The target was a bacterial OmpA-like domain-containing protein, modelled with this sequence: MDLASLRIQFAFDDYSLSTKAKENLEKLATWMSKNPNEKIQIEGHTCDIGTSEYNLALGERRANSAKKYLEGLGISPARISTISYGEERPAVPNTDENNRSKNRRDEFVKIK

The starting design was a 63-residue minibinder: GPGPTAEELKRQIELKEKMYERYVDELENNPDLSEEEAKKIKEAIYAYKEDIEIDKEMLKKLQ

This is the structural model for those sequences.
Amino acid sequence: MDLASLRIQFAFDDYSLSTKAKENLEKLATWMSKNPNEKIQIEGHTCDIGTSEYNLALGERRANSAKKYLEGLGISPARISTISYGEERPAVPNTDENNRSKNRRDEFVKIK
Amino acid sequence: GPGPTAEELKRQIELKEKMYERYVDELENNPDLSEEEAKKIKEAIYAYKEDIEIDKEMLKKLQ
């Protein structure tokens, strides 16, 4: 399972989970259930609109929304860490709205 | 990409502590919360407390 393919997107200034995001989180939960010793970190990310402090908090809310959904699917919270990078680690340059929408995301990485 | 630096972890712990405190304040001081909303906030408080401890343990390993 390539966890990068399960990244989820968010609308501007939003941390609610779309239908597509929930579908991806269900796939992630299935993988975690089949691999009970795996732990993940959920990275929250934003585009560059807003202050760095505001975006750091928004990124954490995005990561936490995904974590709560996985917990509701039965994944132990001890297996899920969150971190927010705010706007500091963009996937693509924030040059236009098309790119900014790609930065408004959670990423999932395996951790030890 | 690479995992978080010690500086990033310290900043993350501070953020989560602030969010934890805001949830506690919301639970104690918002009279308009439904029972369901209050339950979700209590769950968030517990989850942040656990997550902060995990982050602190990770930080010890980097220091």

The site examined here spanned helices, strands and loops of the target. The helices contributed S52, L56, A57, E60, N64, K67, P77 and A78, the strands Q41 and I80 through I83, and the loops Y85, E88 and R89. Hydrophobic side chains thus lay among polar and charged ones.

All structures and effects below came from prediction and scoring of the interface, and none was confirmed by experiment. Each candidate carried one substitution in the binder and was compared with the parent sequence, meaning the best design up to that point. The first parent was the starting design, which the model could not place on the target with confidence.

## Candidate 1: P4V

P4V exchanged a proline in the binder's N-terminal loop for valine. With the parent's placement uncertain, no contacts could be assigned to the proline. The candidate was inferior by the score and was set aside. Its own placement was also uncertain, so contacts offered no explanation, although valine would be expected to leave the loop more flexible.

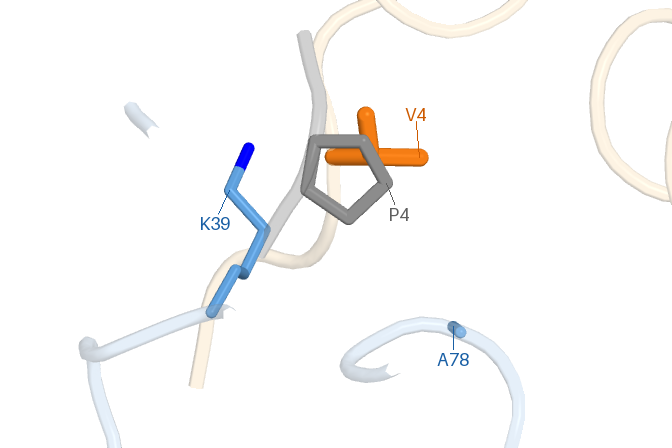
P4V near target K39 and A78, with the old binder laid onto the new pose, the old side chain in gray, the new one in orange and target residues in blue. Dashes in these pictures mark polar contacts in a single prediction; only those that persist from model to model count as bonds in the text.

## Candidate 2: E8W

In the first helix, E8W put a large aromatic ring in place of a glutamate that had no known partner. The substitution was computed to be unfavorable and was not kept. The binder still lacked a dependable position, and the effect could not be traced to any interaction.

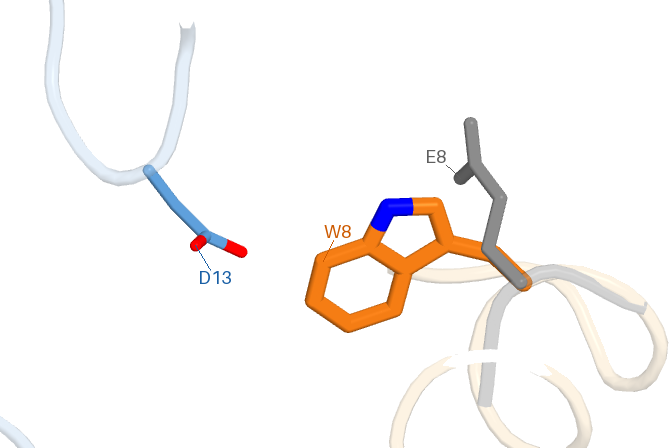
E8W and target D13, with the old binder laid onto the new pose.

## Candidate 3: L15Q

Further along that helix, L15Q made a hydrophobic position polar, again with no established contacts for the old residue. The modelled interface deteriorated, and the starting design remained the parent. No reliable complex emerged to show why, though the loss of nonpolar surface was one possibility.

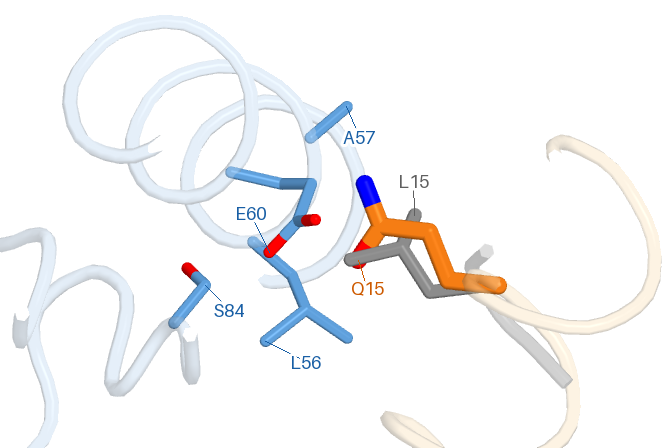
L15Q with target L56, A57, E60 and S84.

## Candidate 4: D55F

D55F replaced an aspartate in the second helix, likewise without assignable contacts, with phenylalanine. This candidate was superior by the score and became the parent sequence. The model now placed the binder with confidence, and F55 rested against target I83. A charged carboxylate is costly to bury beside an isoleucine, whereas a phenyl ring can cover it and exclude water, which probably helped anchor the binder.

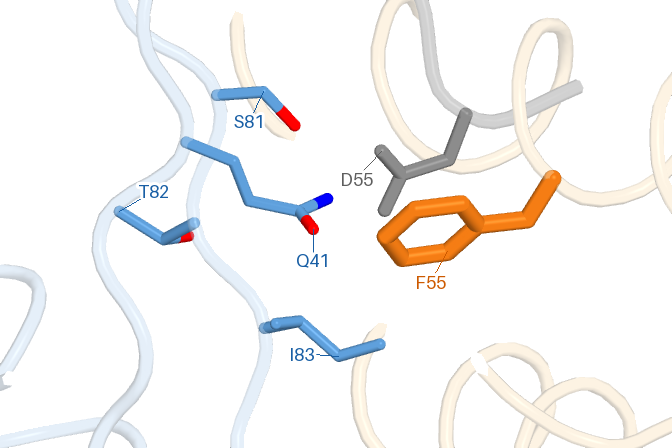
D55F with target Q41, S81, T82 and I83.

## Candidate 5: P4A

In the new parent, binder P4 lay against target I83 and Y85, and P4A reduced it to alanine. The substitution was predicted to be very harmful and was dropped. The binder could no longer be positioned reliably. Proline both restricts the backbone and offers a nonpolar ring that sits well against tyrosine. Since valine had also fared worse, hydrophobic character alone seemed an inadequate replacement.

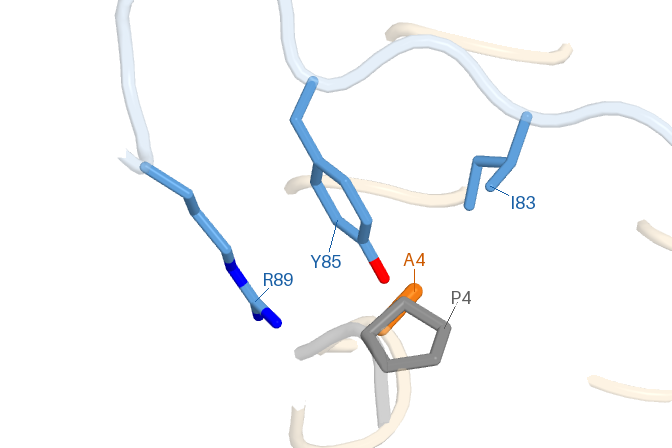
P4A with target I83, Y85 and R89.

## Candidate 6: K16H

K16H altered a first-helix lysine that formed a salt bridge with target E60 and hydrogen-bonded to target T82, including its backbone. The change was expected to hurt, so lysine stayed. The histidine variant had no trustworthy pose. Being shorter and mostly uncharged at neutral pH, histidine probably could not link the acidic helix residue to the neighboring strand as lysine had.

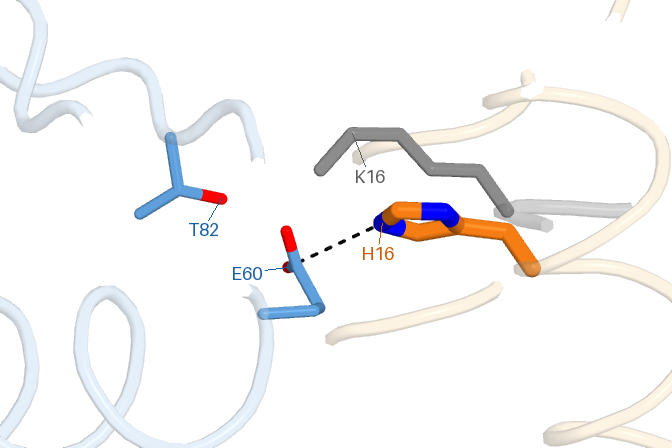
K16H with target E60 and T82.

## Candidate 7: A47W

A47 in the binder's second helix only grazed target K67, and A47W greatly enlarged it. The modelled interface improved, and the substitution joined D55F in the parent sequence. The tryptophan lay across target P77 and A78, while binder Y48 gained a hydrogen bond to target E60. The broad indole ring apparently covered a nonpolar patch beyond alanine's reach, and it may also have helped seat the adjacent tyrosine.

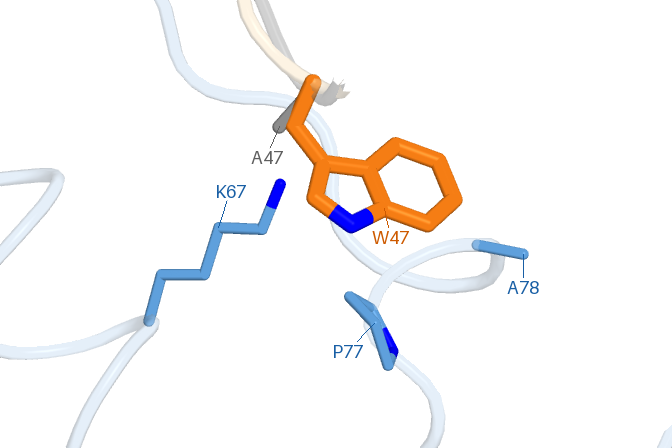
A47W with target K67, P77 and A78.

## Candidate 8: D51E

One helical turn onward, D51E added a methylene group to an aspartate that made only marginal contact with target S81 and T82. It was computed to be favorable and was carried forward. E51 formed a salt bridge with target K67 and hydrogen bonds to S81 and the backbone of T82. Elsewhere, binder K18 paired with target E53. Because the charge was unchanged, the benefit most likely came from reach, which brought the carboxylate close enough to engage the strand.

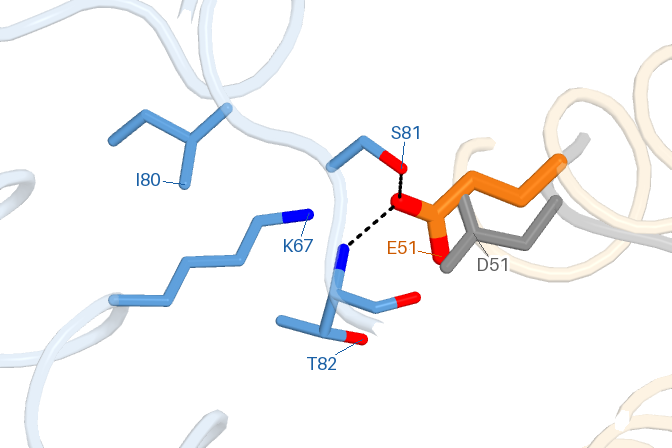
D51E with target K67, I80, S81 and T82.

## Candidate 9: Q12S

Q12S shortened a first-helix glutamine that touched target I83 and hydrogen-bonded to target E60 and the backbone of S84. The substitution was predicted to be helpful and entered the parent sequence alongside D55F, A47W and D51E. Serine kept only the contact with I83, so the contacts did not account for the gain. A smaller residue may have let the helix settle more comfortably against the target, outweighing the lost hydrogen bonds.

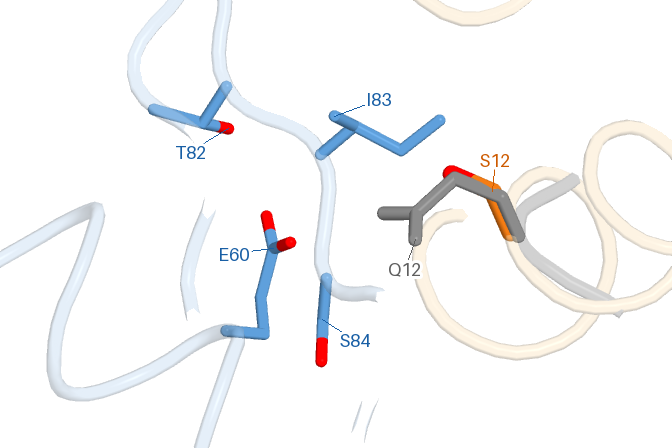
Q12S with target E60, T82, I83 and S84.

## Candidate 10: L15Y

Binder L15 now nestled against L56, A57 and E60 on a target helix, and L15Y introduced a phenol ring there. The candidate was far inferior by the score, and leucine was retained. No convincing pose remained. Tyrosine was plausibly too bulky for this helix-to-helix contact, and the earlier result with glutamine suggested that added polarity was also unwelcome.

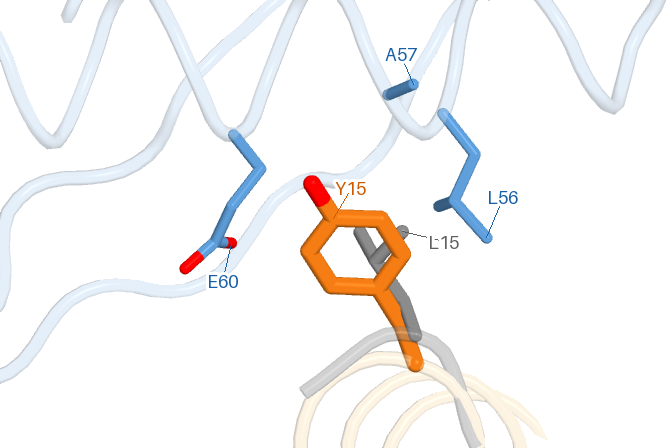
L15Y with target L56, A57 and E60.

## Candidate 11: P2W

Near the binder's N-terminus, P2W replaced a loop proline whose backbone hydrogen-bonded to target R89. The modelled interface deteriorated sharply, leaving the parent unchanged. W2 preserved that bond and added no contact of its own. Binder E51 lost its hydrogen bond to target S81 and regained the salt bridge with K67, which had lapsed in the current parent. These small shifts hardly explained so large an effect, though the loop may have depended on proline's rigidity.

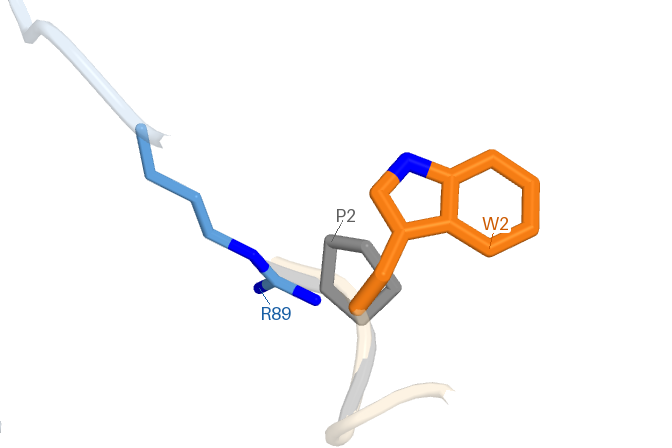
P2W with target R89.

## Candidate 12: K16I

K16I placed a branched hydrocarbon at the position where lysine tied target E60 to T82. It was expected to hurt considerably and was not adopted. The model lost confidence in the binder's placement. An isoleucine side chain can form neither a salt bridge nor a hydrogen bond, so it would presumably leave these polar target groups without their partner.

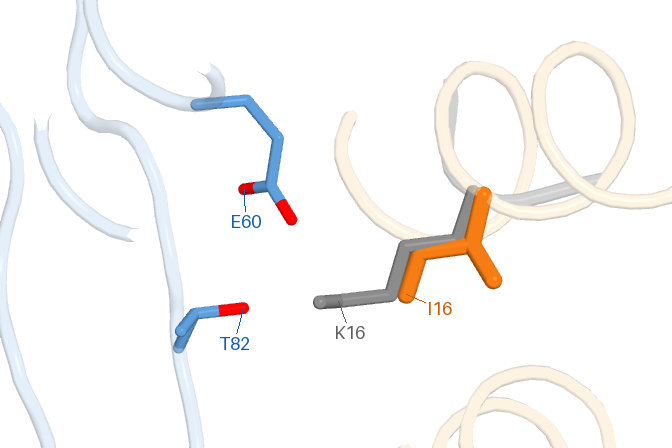
K16I with target E60 and T82, the variant laid onto the earlier design's pose.

## Candidate 13: K16F

The same lysine, with its bonds to target E60 and T82, became aromatic in K16F. This was computed to be strongly unfavorable, and the parent again kept K16. The complex was left without a reliable arrangement. Histidine, isoleucine and phenylalanine differed in shape but all lacked a positive charge on a long, flexible chain, which was probably what this position required.

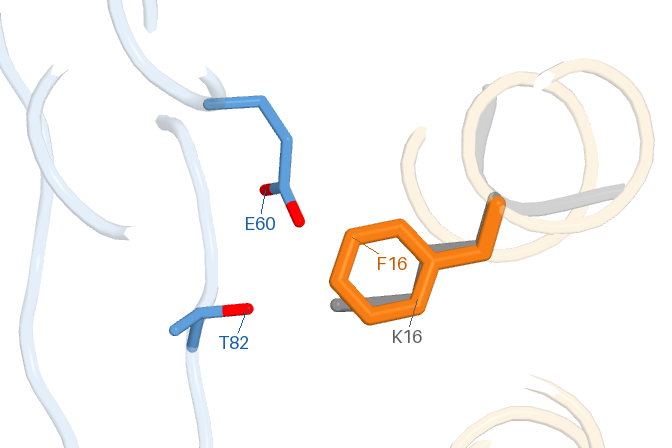
K16F with target E60 and T82, the variant laid onto the earlier design's pose.

## Candidate 14: W47I

W47I substituted a smaller hydrophobic residue for the tryptophan covering target P77 and A78. The candidate ranked far below its parent by the score and was discarded. Isoleucine still touched P77 but no longer reached A78, and binder E51 again traded its hydrogen bond to target S81 for a salt bridge with K67. Taken with the original alanine, this suggested that the patch needed a side chain broad enough to span both residues.

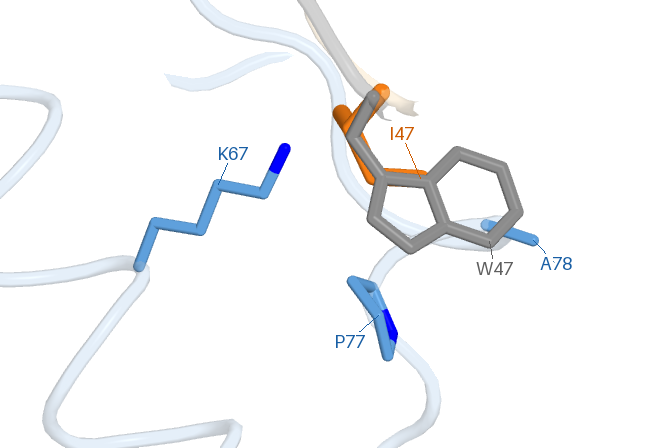
W47I with target K67, P77 and A78.

## Candidate 15: F55S

F55S put a small hydroxyl-bearing residue in place of the ring resting on target I83. The substitution was predicted to be highly harmful, so phenylalanine remained. S55 merely brushed target T82, and the changes spread across the interface. Binder R11 lost its contacts with target S52 and L56, and K16 lost its salt bridge with E60. Binder W47 picked up a contact with target E71, while E51 gained a salt bridge with K67 and a hydrogen bond to T82, but these did not compensate. The ring on I83 therefore appeared to hold both helices in register, a role that neither serine nor aspartate filled.

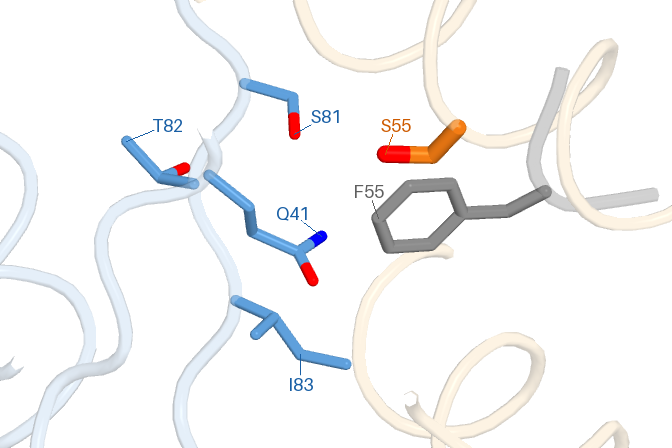
F55S with target Q41, S81, T82 and I83.

## Candidate 16: L15F

L15F exchanged the leucine lying against target L56, A57 and E60 for a hydrophobic ring. The modelled interface deteriorated markedly, and the substitution went no further. Phenylalanine touched the same residues, but binder R11 lost its hold on target S52 and L56, and binder M19 came away from E60. Binder E51 gained a salt bridge with target K67 while also ending up near the like-charged E60. The larger ring probably displaced its neighbors on the helix. With glutamine and tyrosine also inferior, the position seemed to call for a nonpolar residue of about leucine's size.

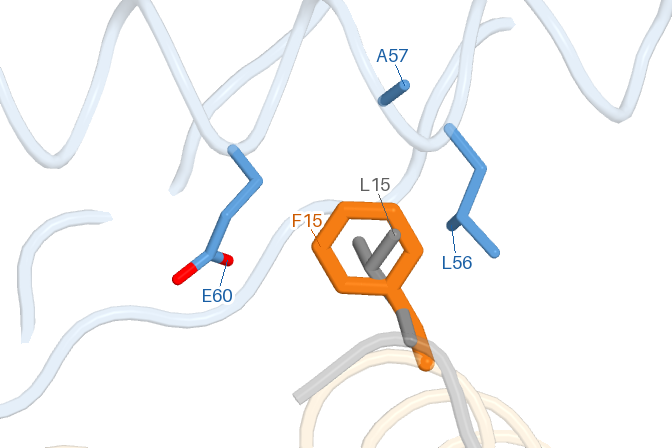
L15F with target L56, A57 and E60.

## Candidate 17: E8Q

Binder E8 lay against target Y85 and formed a salt bridge with R89, and E8Q removed its charge while nearly preserving its shape. The change was computed to be very unfavorable and was not retained. Q8 still touched Y85 and hydrogen-bonded to target E88 and R89, and binder R11 gained a salt bridge with E88. Those additions apparently could not replace the charge pairing with R89.

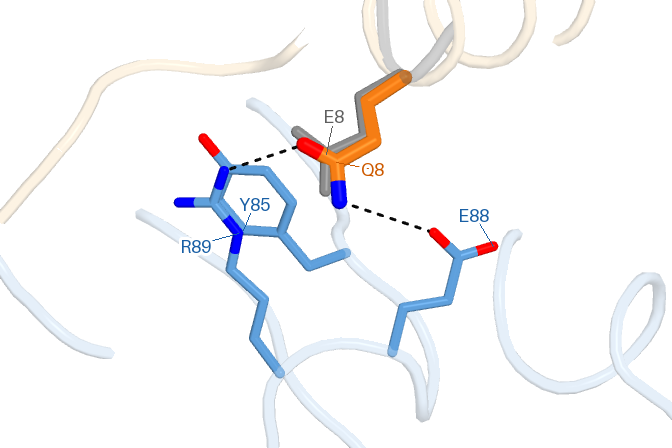
E8Q with target Y85, E88 and R89.

## Candidate 18: E8Y

E8Y replaced the same glutamate, the partner of target Y85 and R89, with tyrosine. It was expected to hurt badly, and E8 stayed in the parent. The binder's position became uncertain. Tryptophan, glutamine and tyrosine had all fared worse than glutamate, consistent with a need for negative charge opposite R89, and the rings may also have been too bulky.

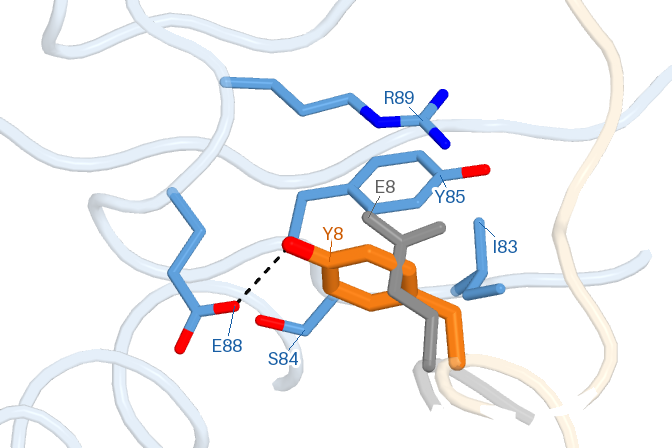
E8Y with target I83, S84, Y85, E88 and R89.

## Candidate 19: S12R

S12R introduced a long, positively charged side chain where serine touched target I83. By the score the candidate was greatly inferior, and serine was kept. The model found no secure placement for it. Together with serine's advantage over glutamine, this suggested that there was little room between the first helix and the target strand.

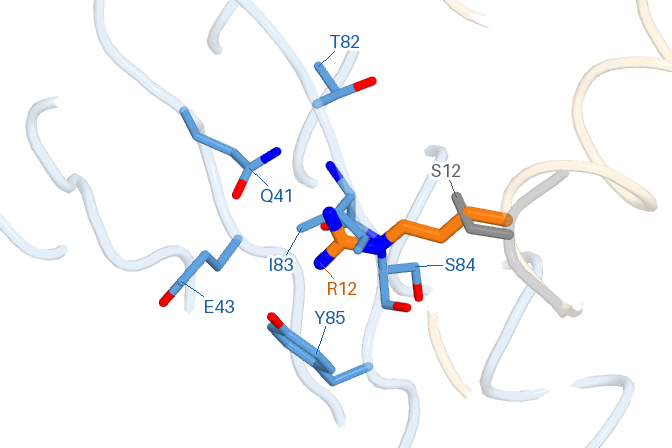
S12R with target Q41, E43, T82, I83, S84 and Y85, the variant laid onto the earlier design's pose.

## The resulting design and the target's preferences

The best design overall was candidate 9, which combined Q12S, A47W, D51E and D55F: GPGPTAEELKRSIELKEKMYERYVDELENNPDLSEEEAKKIKEAIYWYKEEIEIFKEMLKKLQ

It was far superior to the starting design by the score, and its interface was predicted with confidence.

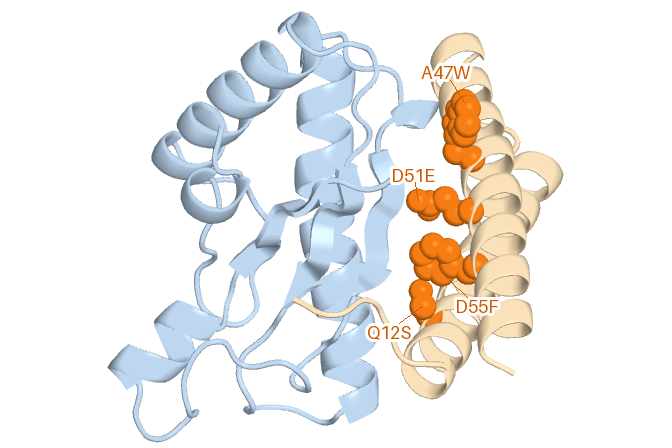
The whole final complex, with the target in pale blue, the binder in pale orange and the side chains that differ from the start as orange spheres.

The predictions favored a hydrophobic center on target I83, shared by the aromatic F55, the small S12 and the loop proline P4, which also touched Y85. On either side, they favored nonpolar residues matched in size to their patches: a broad tryptophan at binder position 47 over target P77 and A78, and a leucine at position 15 against L56, A57 and E60.

The favored polar contacts depended on charge and reach. These were a lysine at binder position 16 linking target E60 and T82, a glutamate at 8 facing R89, and a glutamate at 51 long enough to meet S81 and the T82 backbone. Supporting contacts, never tested by substitution, came from binder R11 at target S52 and L56, M19 at E60, Y48 at E60 and N64, and the G3 backbone at R89.

The predictions argued against replacing the prolines at binder positions 2 and 4, removing the charges at 8 and 16, shrinking the rings at 47 and 55, placing a long side chain at 12, or putting a polar or aromatic residue at 15. Extra hydrogen bonds and salt bridges did not by themselves improve a modelled interface, and the designs that fared best were those whose side chains appeared to fit without disturbing the contacts around them.